A binder for this site on a universal stress protein from Actinoplanes had to cover exposed hydrophobic side chains while accommodating the charged groups and loop backbone around them. Burying nonpolar surface is generally favorable, whereas burying a polar group without a partner is costly.

Target sequence: MISSRVVLCGVDGSTTSLRAAMYAAGIARRERCRLVVAYVIAPGPFEWAVMGGGGLLAQLRAELSRTVEAEVRALVEDCPGTVTFVSRVGRPTDCLSAIADEVRADMVVVGVSRGWRRRCGVSVAAGLIRVGRWPVVVVP

Starting design, a 92-residue minibinder: DDEDEDEEELLRRMKREMDDMNEDAYEQFENVLEILGRLLKRLAKSGSSSSSSSERYDRIISLLGQLAEFFEEFRAEYYRALEELERRFRRH

This is the structural model for those sequences.
Amino acid sequence: MISSRVVLCGVDGSTTSLRAAMYAAGIARRERCRLVVAYVIAPGPFEWAVMGGGGLLAQLRAELSRTVEAEVRALVEDCPGTVTFVSRVGRPTDCLSAIADEVRADMVVVGVSRGWRRRCGVSVAAGLIRVGRWPVVVVP
Amino acid sequence: DDEDEDEEELLRRMKREMDDMNEDAYEQFENVLEILGRLLKRLAKSGSSSSSSSERYDRIISLLGQLAEFFEEFRAEYYRALEELERRFRRH
């Protein structure tokens, strides 16, 4: 019997974030709950500076989402509960918070991020902890 | 004097902010290359006999070419903005 509880995992397509999705799937399998994986594409100079033709940007986002979704589904194919994949464009903390509210997540799983000095100004994990509405699991 | 120090500090801060934006763009481009690169590797392995896989492979190559052109335009605008900043806040 599949629980009504929900594990939300945020990914950015990096190998580290895909490891976080595998961990989240393990939790969902053991606790027999639903898994939602959210691929968040952070806004940035690509989307700011005039690839402005919506066609190129739309094609890029579609290919990125298809690629990441296929990879996630292969990694979690043995999960007994429902696996839902969603993609969003926006600040990762904001997007994950909104999705967590929509699906009534019981916890949020994210990987440890490196790099992005301007990616929303903070790490995603720190931002989610600061919101303080869900247990946050951070996967190295 | 104090006015010269204030102008120099402002210029350094603005250059730092522009450098941060440039680094952010580079990191986003690297992330896209990582994701699509994994896809290209898979398509090359599995798709030598499939026209559908070959068409997708070519589409990804085309997207990467267009991204490379965008990145060059972004860099040109970055350097143009940097020159304008230096013109406005030139030390004397």

All structures and changes in binding described here were computed, and none was checked by experiment. The binder met the target with two helices. Each variant was made from, and compared with, the best design so far, called the parent sequence.

## Variant 1

Versus the parent sequence, F29Y+E34Q+I35P was predicted to be a far weaker binder. In helix 1, F29 had rested against target F46, E34 had hydrogen-bonded to target T15, and I35 had nestled among target G13, L64, T67 and V68. The variant could not be placed reliably. Proline lacks the amide hydrogen that a helix needs, making I35P a plausible culprit, although it was not tested alone.

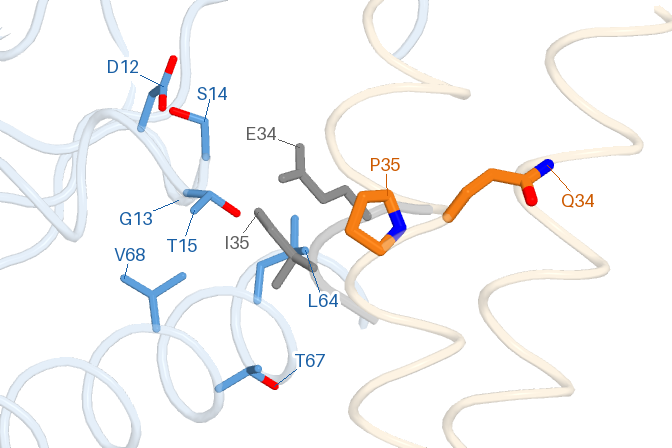
I35P and E34Q, overlaid on the earlier pose near target G13, T15 and L64, with old side chains gray, new ones orange and target residues blue. Throughout, dashed lines are the polar contacts of just the one model drawn; some don't hold up in repeat predictions, and the text doesn't count them.

## Variant 2

Once A25Q+R56Y was introduced, the modelled binding became much weaker. A25 in helix 1 had touched target P45, but glutamine made no lasting contact. In helix 2, tyrosine replaced the salt bridge from R56 to target E63 with a hydrogen bond and leaned on target Q59. The pose shifted, and binder L67 and F70 left target L60 and A49, so the cost may have included lost hydrophobic burial.

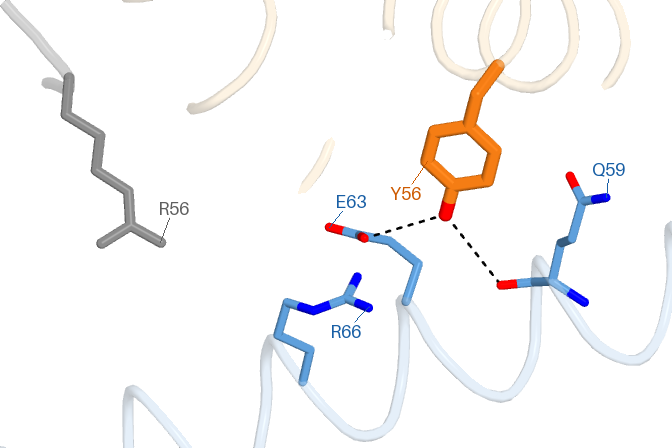
R56Y near target Q59, E63 and R66, with the old binder overlaid on the new pose.

## Variant 3

When A25G+L36I entered helix 1, predicted binding was greatly weakened. Glycine gave up target P45, while isoleucine kept the contact with target L64. Binder Q28 and F29 both lost target F46, and binder N31 lost its hydrogen bond to the target D12 backbone. Both new residues favor helices less than those they replaced, which may have loosened this stretch.

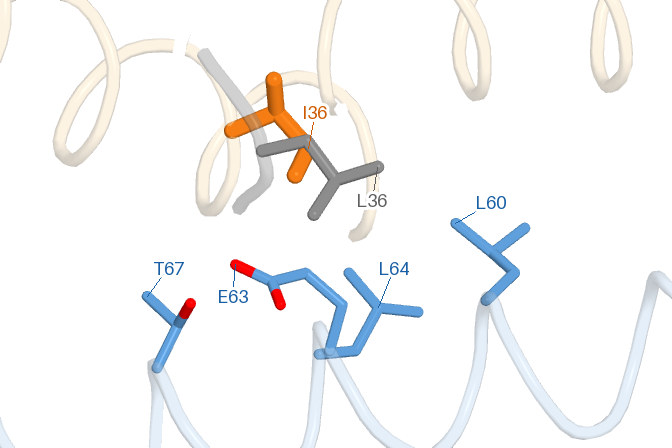
L36I beside target L60, E63, L64 and T67.

## Variant 4

In silico, the affinity of M21F+L63E declined relative to the parent sequence. The larger F21 in helix 1 engaged target P45 and W48. In helix 2, however, L63 had lain against target L56 and Q59, which glutamate only grazed. Placing a charge beside target leucines probably cost more than the new aromatic contact returned.

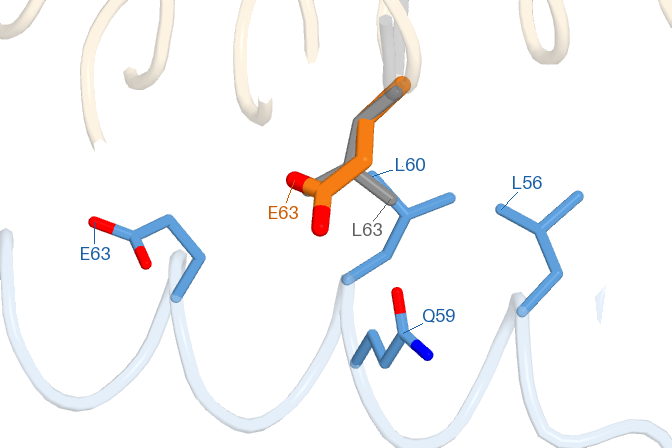
L63E near target L56, Q59, L60 and E63.

## Variant 5

Q28H+I35T was expected to weaken binding sharply. Binder Q28 had contacted target F46 and hydrogen-bonded to the target P43 backbone, but the variant yielded no dependable binding mode. Threonine retains the branching of isoleucine while being smaller and polar, so it may have suited the patch around target L64 and V68 poorly. The histidine could also have contributed.

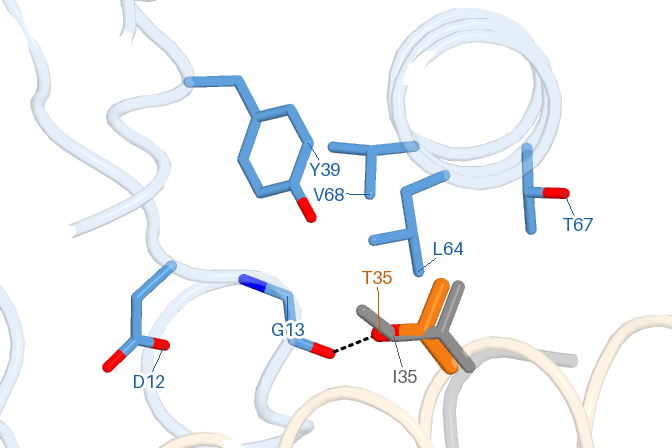
I35T beside target G13, L64, T67 and V68.

## Variant 6

Compared with the parent sequence, V32I+I35W was predicted to bind far more weakly. Binder V32 had touched target F46 and L64, one helical turn from I35. Both swaps added bulk, and no credible complex emerged. Tryptophan may have been too large for a position lying directly against target G13.

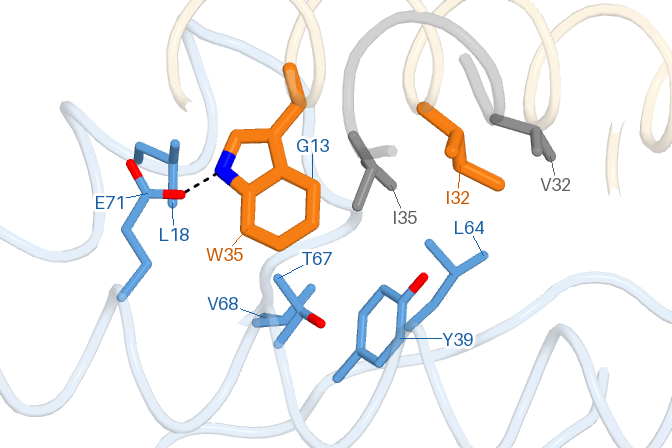
I35W and V32I near target G13, Y39, L64 and V68.

## Variant 7

With V32Y+F89I, the design became a tighter binder by prediction. Y32 kept the valine's contacts with target F46 and L64, reached target L60 and hydrogen-bonded to target E47. Binder D24 also gained a salt bridge to target R119. Position 89 in helix 2 had no persistent target contact before or after, so tyrosine, combining a broad ring with a polar tip, was the likelier source of the gain. This variant became the parent sequence.

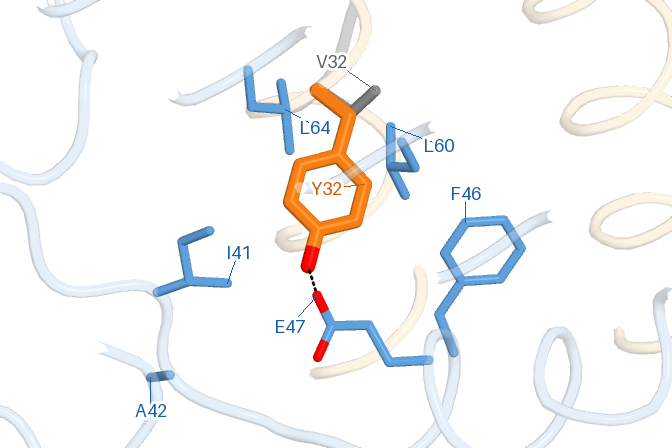
V32Y among target F46, E47, L60 and L64.

## Variant 8

Introducing Q28N+E34R left computed binding essentially unchanged. Binder N28 kept the parent's hydrogen bond to the target A42 backbone and traded contacts with target G44 and F46 for a hydrogen bond to target E47. R34 abandoned the glutamate's hydrogen bonds to target T15. Those bonds were either dispensable or offset by gains such as binder M21 meeting target W48. The parent sequence was retained.

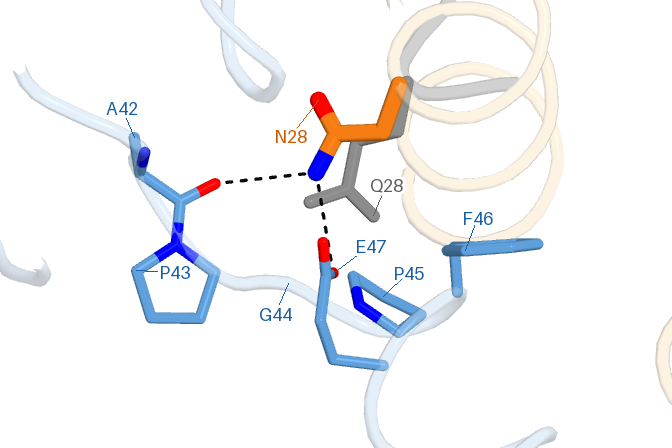
Q28N beside the target segment from A42 to E47.

## Variant 9

In silico, the affinity of D20N+E23K+E27Q was on par with that of the parent sequence. These swaps removed acidic groups from helix 1, and binder positions 23 and 24 lost their salt bridges to target R119, leaving K23 near a like charge. In exchange, N20 and K23 touched target W116, while Q27 hydrogen-bonded to it and to the target R114 backbone. This edge of the site seemed to accept alternative polar arrangements, and the swaps were not kept.

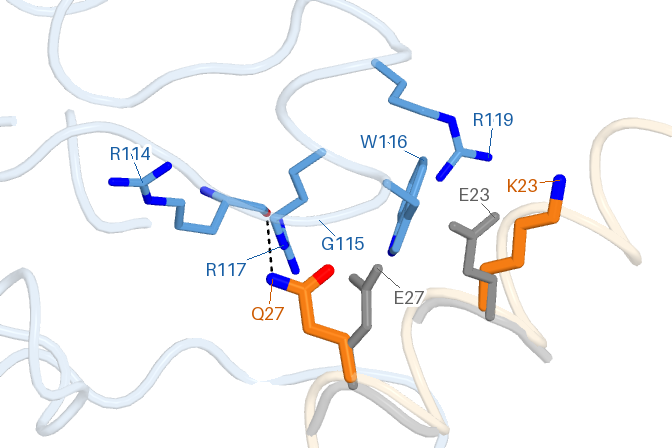
E27Q and E23K near target R114, W116 and R119.

## Variant 10

E27N+Q28K was expected to leave binding about as it was. The shorter N27 lost the glutamate's contacts with target G115 and W116. Binder K28 preserved the hydrogen bond to the target A42 backbone, though not the contacts with target G44 and F46. As with asparagine, a different hydrogen-bond donor appeared able to serve at position 28. The parent sequence stayed in place.

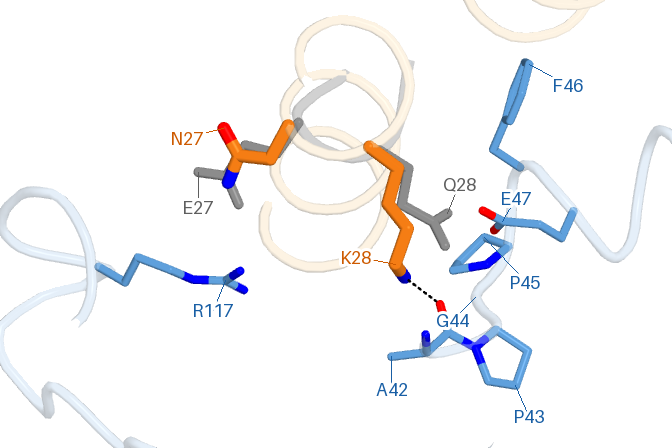
Q28K and E27N near target A42, F46, E47 and R117.

## Variant 11

Against the parent sequence, Q28F+F29A was modelled as the weaker binder. Binder F28 found target W48 and L60, but its ring could not donate the glutamine's hydrogen bonds. A29 no longer reached target F46. The pose moved, and binder A25 and Y32 also left F46, suggesting that the relocated ring was a poor substitute for covering this target residue.

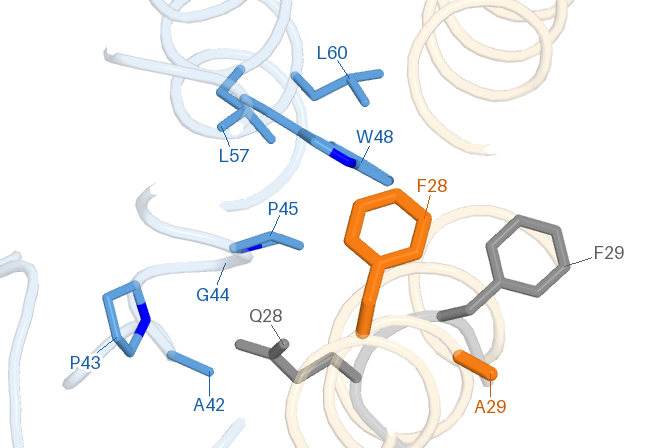
Q28F and F29A near target A42, W48 and L60.

## Variant 12

Once E27S+I35L was introduced, the design became a much weaker binder by prediction. No trustworthy pose remained to replace the contacts of binder E27 with target W116 or of I35 with target L64 and V68. Since other swaps at position 27 had been tolerated, suspicion fell on I35L. Leucine matches isoleucine in size but branches differently, so shape may have mattered as well as hydrophobicity.

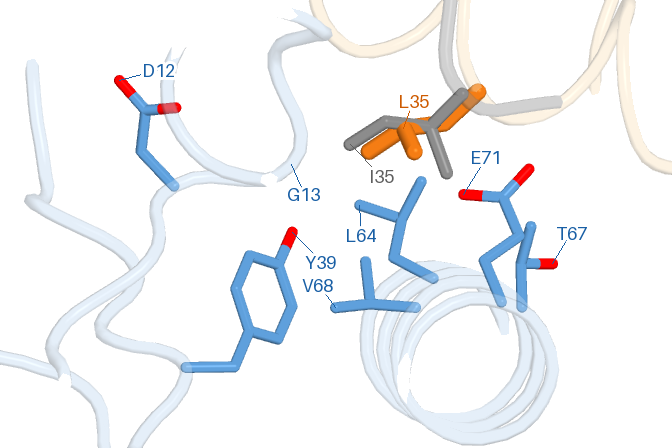
I35L beside target G13, L64, T67 and V68.

## Variant 13

When F29V+L39V+L67H was introduced, predicted binding was severely weakened. Binder V29 fell short of target F46, while position 39 remained marginal near target T67. In helix 2, L67 had sat among target F46, V50, L56 and L60. Histidine kept F46 and L60 and reached L57, but lost V50 and L56. A polar ring in this greasy patch and the missing phenylalanine could each have been costly.

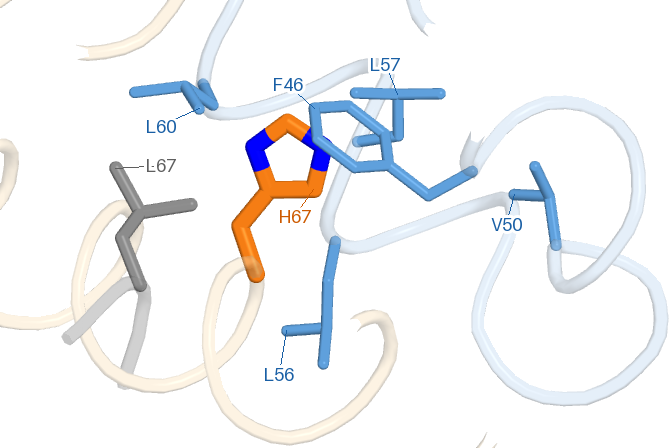
L67H among target F46, V50, L56, L57 and L60.

## Variant 14

In silico, the affinity of R56K+Q66I+F74M fell far below that of the parent sequence. All the swaps lay in helix 2. K56 kept the salt bridge to target E63, I66 still touched target L56, and M74 retained target P45 while adding F46. Some contacts elsewhere vanished, including binder A25 with target F46, but the contacts did not readily explain so large a decline.

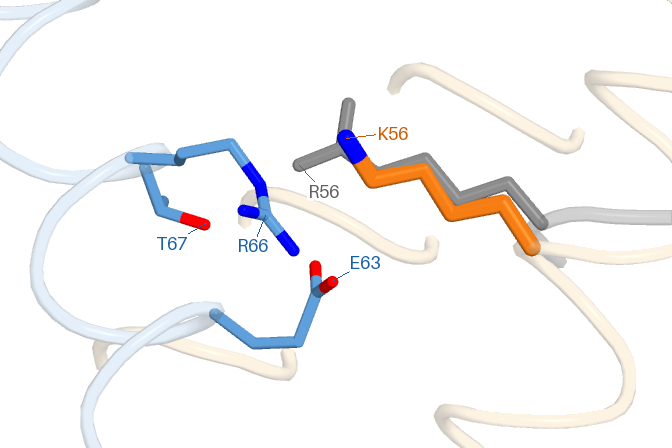
R56K near target E63, R66 and T67.

## Variant 15

Q28K+F70I+Y78F was expected to improve binding. Binder K28 hydrogen-bonded to the target A42 backbone, lay against target F46 and formed a salt bridge with target E47. In helix 2, I70 kept target V50 but released G53 and L56, and position 78 remained without a stable contact. Binder D24 moved from target R119 to the F46 backbone, while Y32 lost F46.

The new salt bridge offered a plausible explanation. However, Q28K had formed no such bridge and given no predicted gain alongside E27N, so the credit belonged to the combination. All three swaps were carried into the parent sequence.

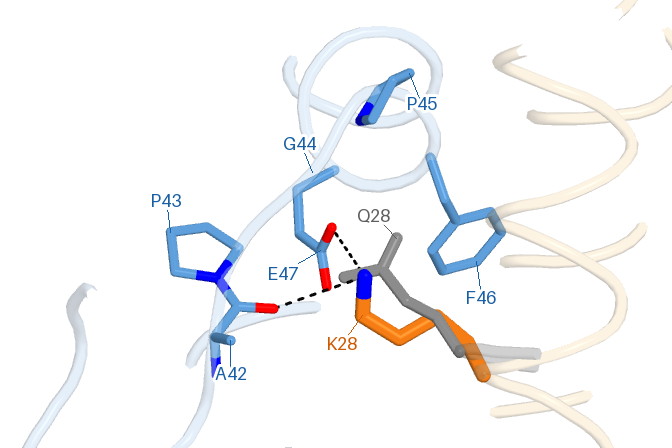
Q28K beside target A42, F46 and E47.

## Variant 16

Versus this parent sequence, E23G+Y32M+R38E was predicted to be a far weaker binder. Binder E23 had paired with target R119, and Y32 had covered target L60 and L64. Binder R38 had hydrogen-bonded to target G13 and T15 and formed a salt bridge with target E71. The variant had no well-defined pose. Reversing the charge beside E71 probably introduced repulsion, although the lost ring and a glycine within the helix may also have mattered.

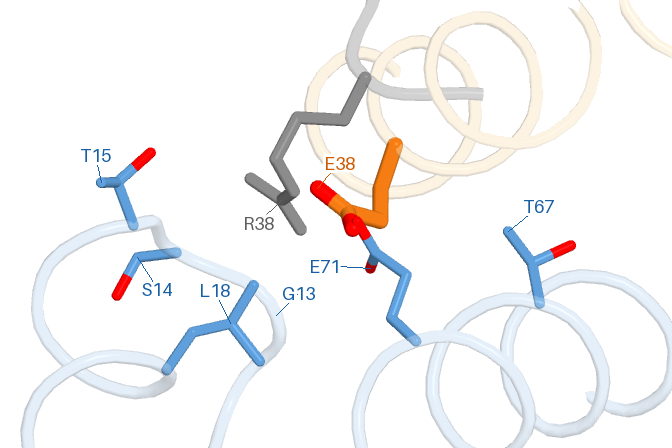
R38E, overlaid on the earlier pose near target G13, T15 and E71.

## What the target favored

The best design was variant 15, carrying Q28K+V32Y+F70I+Y78F+F89I. It was predicted to bind far better than the starting design, with a confidently modelled interface.

Final sequence: DDEDEDEEELLRRMKREMDDMNEDAYEKFENYLEILGRLLKRLAKSGSSSSSSSERYDRIISLLGQLAEIFEEFRAEFYRALEELERRIRRH

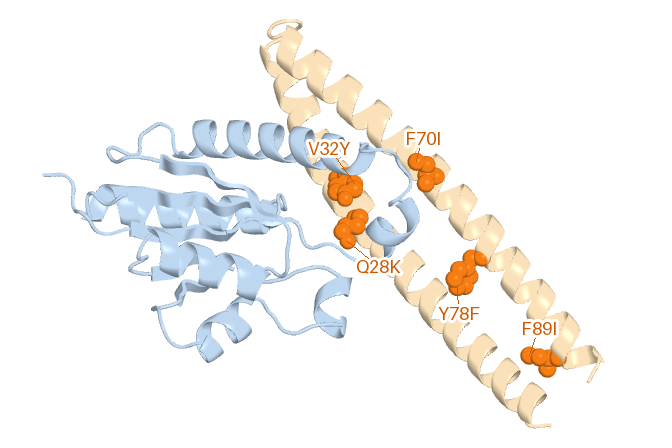
The final complex, with the target pale blue, the binder pale orange and side chains that differ from the start as orange spheres.

The predictions favored a hydrophobic core built from both binder helices. F29 covered target F46, Y32 covered L60 and L64, and I35 fitted against G13, L64, T67 and V68. Binder L63 and L67 met the target leucines around L56 and L60. Every variant that replaced F29 or I35 fared worse, although other swaps always accompanied them.

Around this core, the predictions favored a hydrogen-bond donor at binder position 28 for the target A42 backbone, with lysine also able to pair with E47. The best design kept arginines at position 38, facing target E71, and at 56 and 59, facing target E63. Binder positions 20, 23, 27 and 34 appeared more tolerant of polar swaps.

The computed results argued against reshaping I35, shrinking F29, placing polar or charged groups at binder positions 63 and 67, setting an acid opposite target E71, and introducing proline or glycine into helix 1.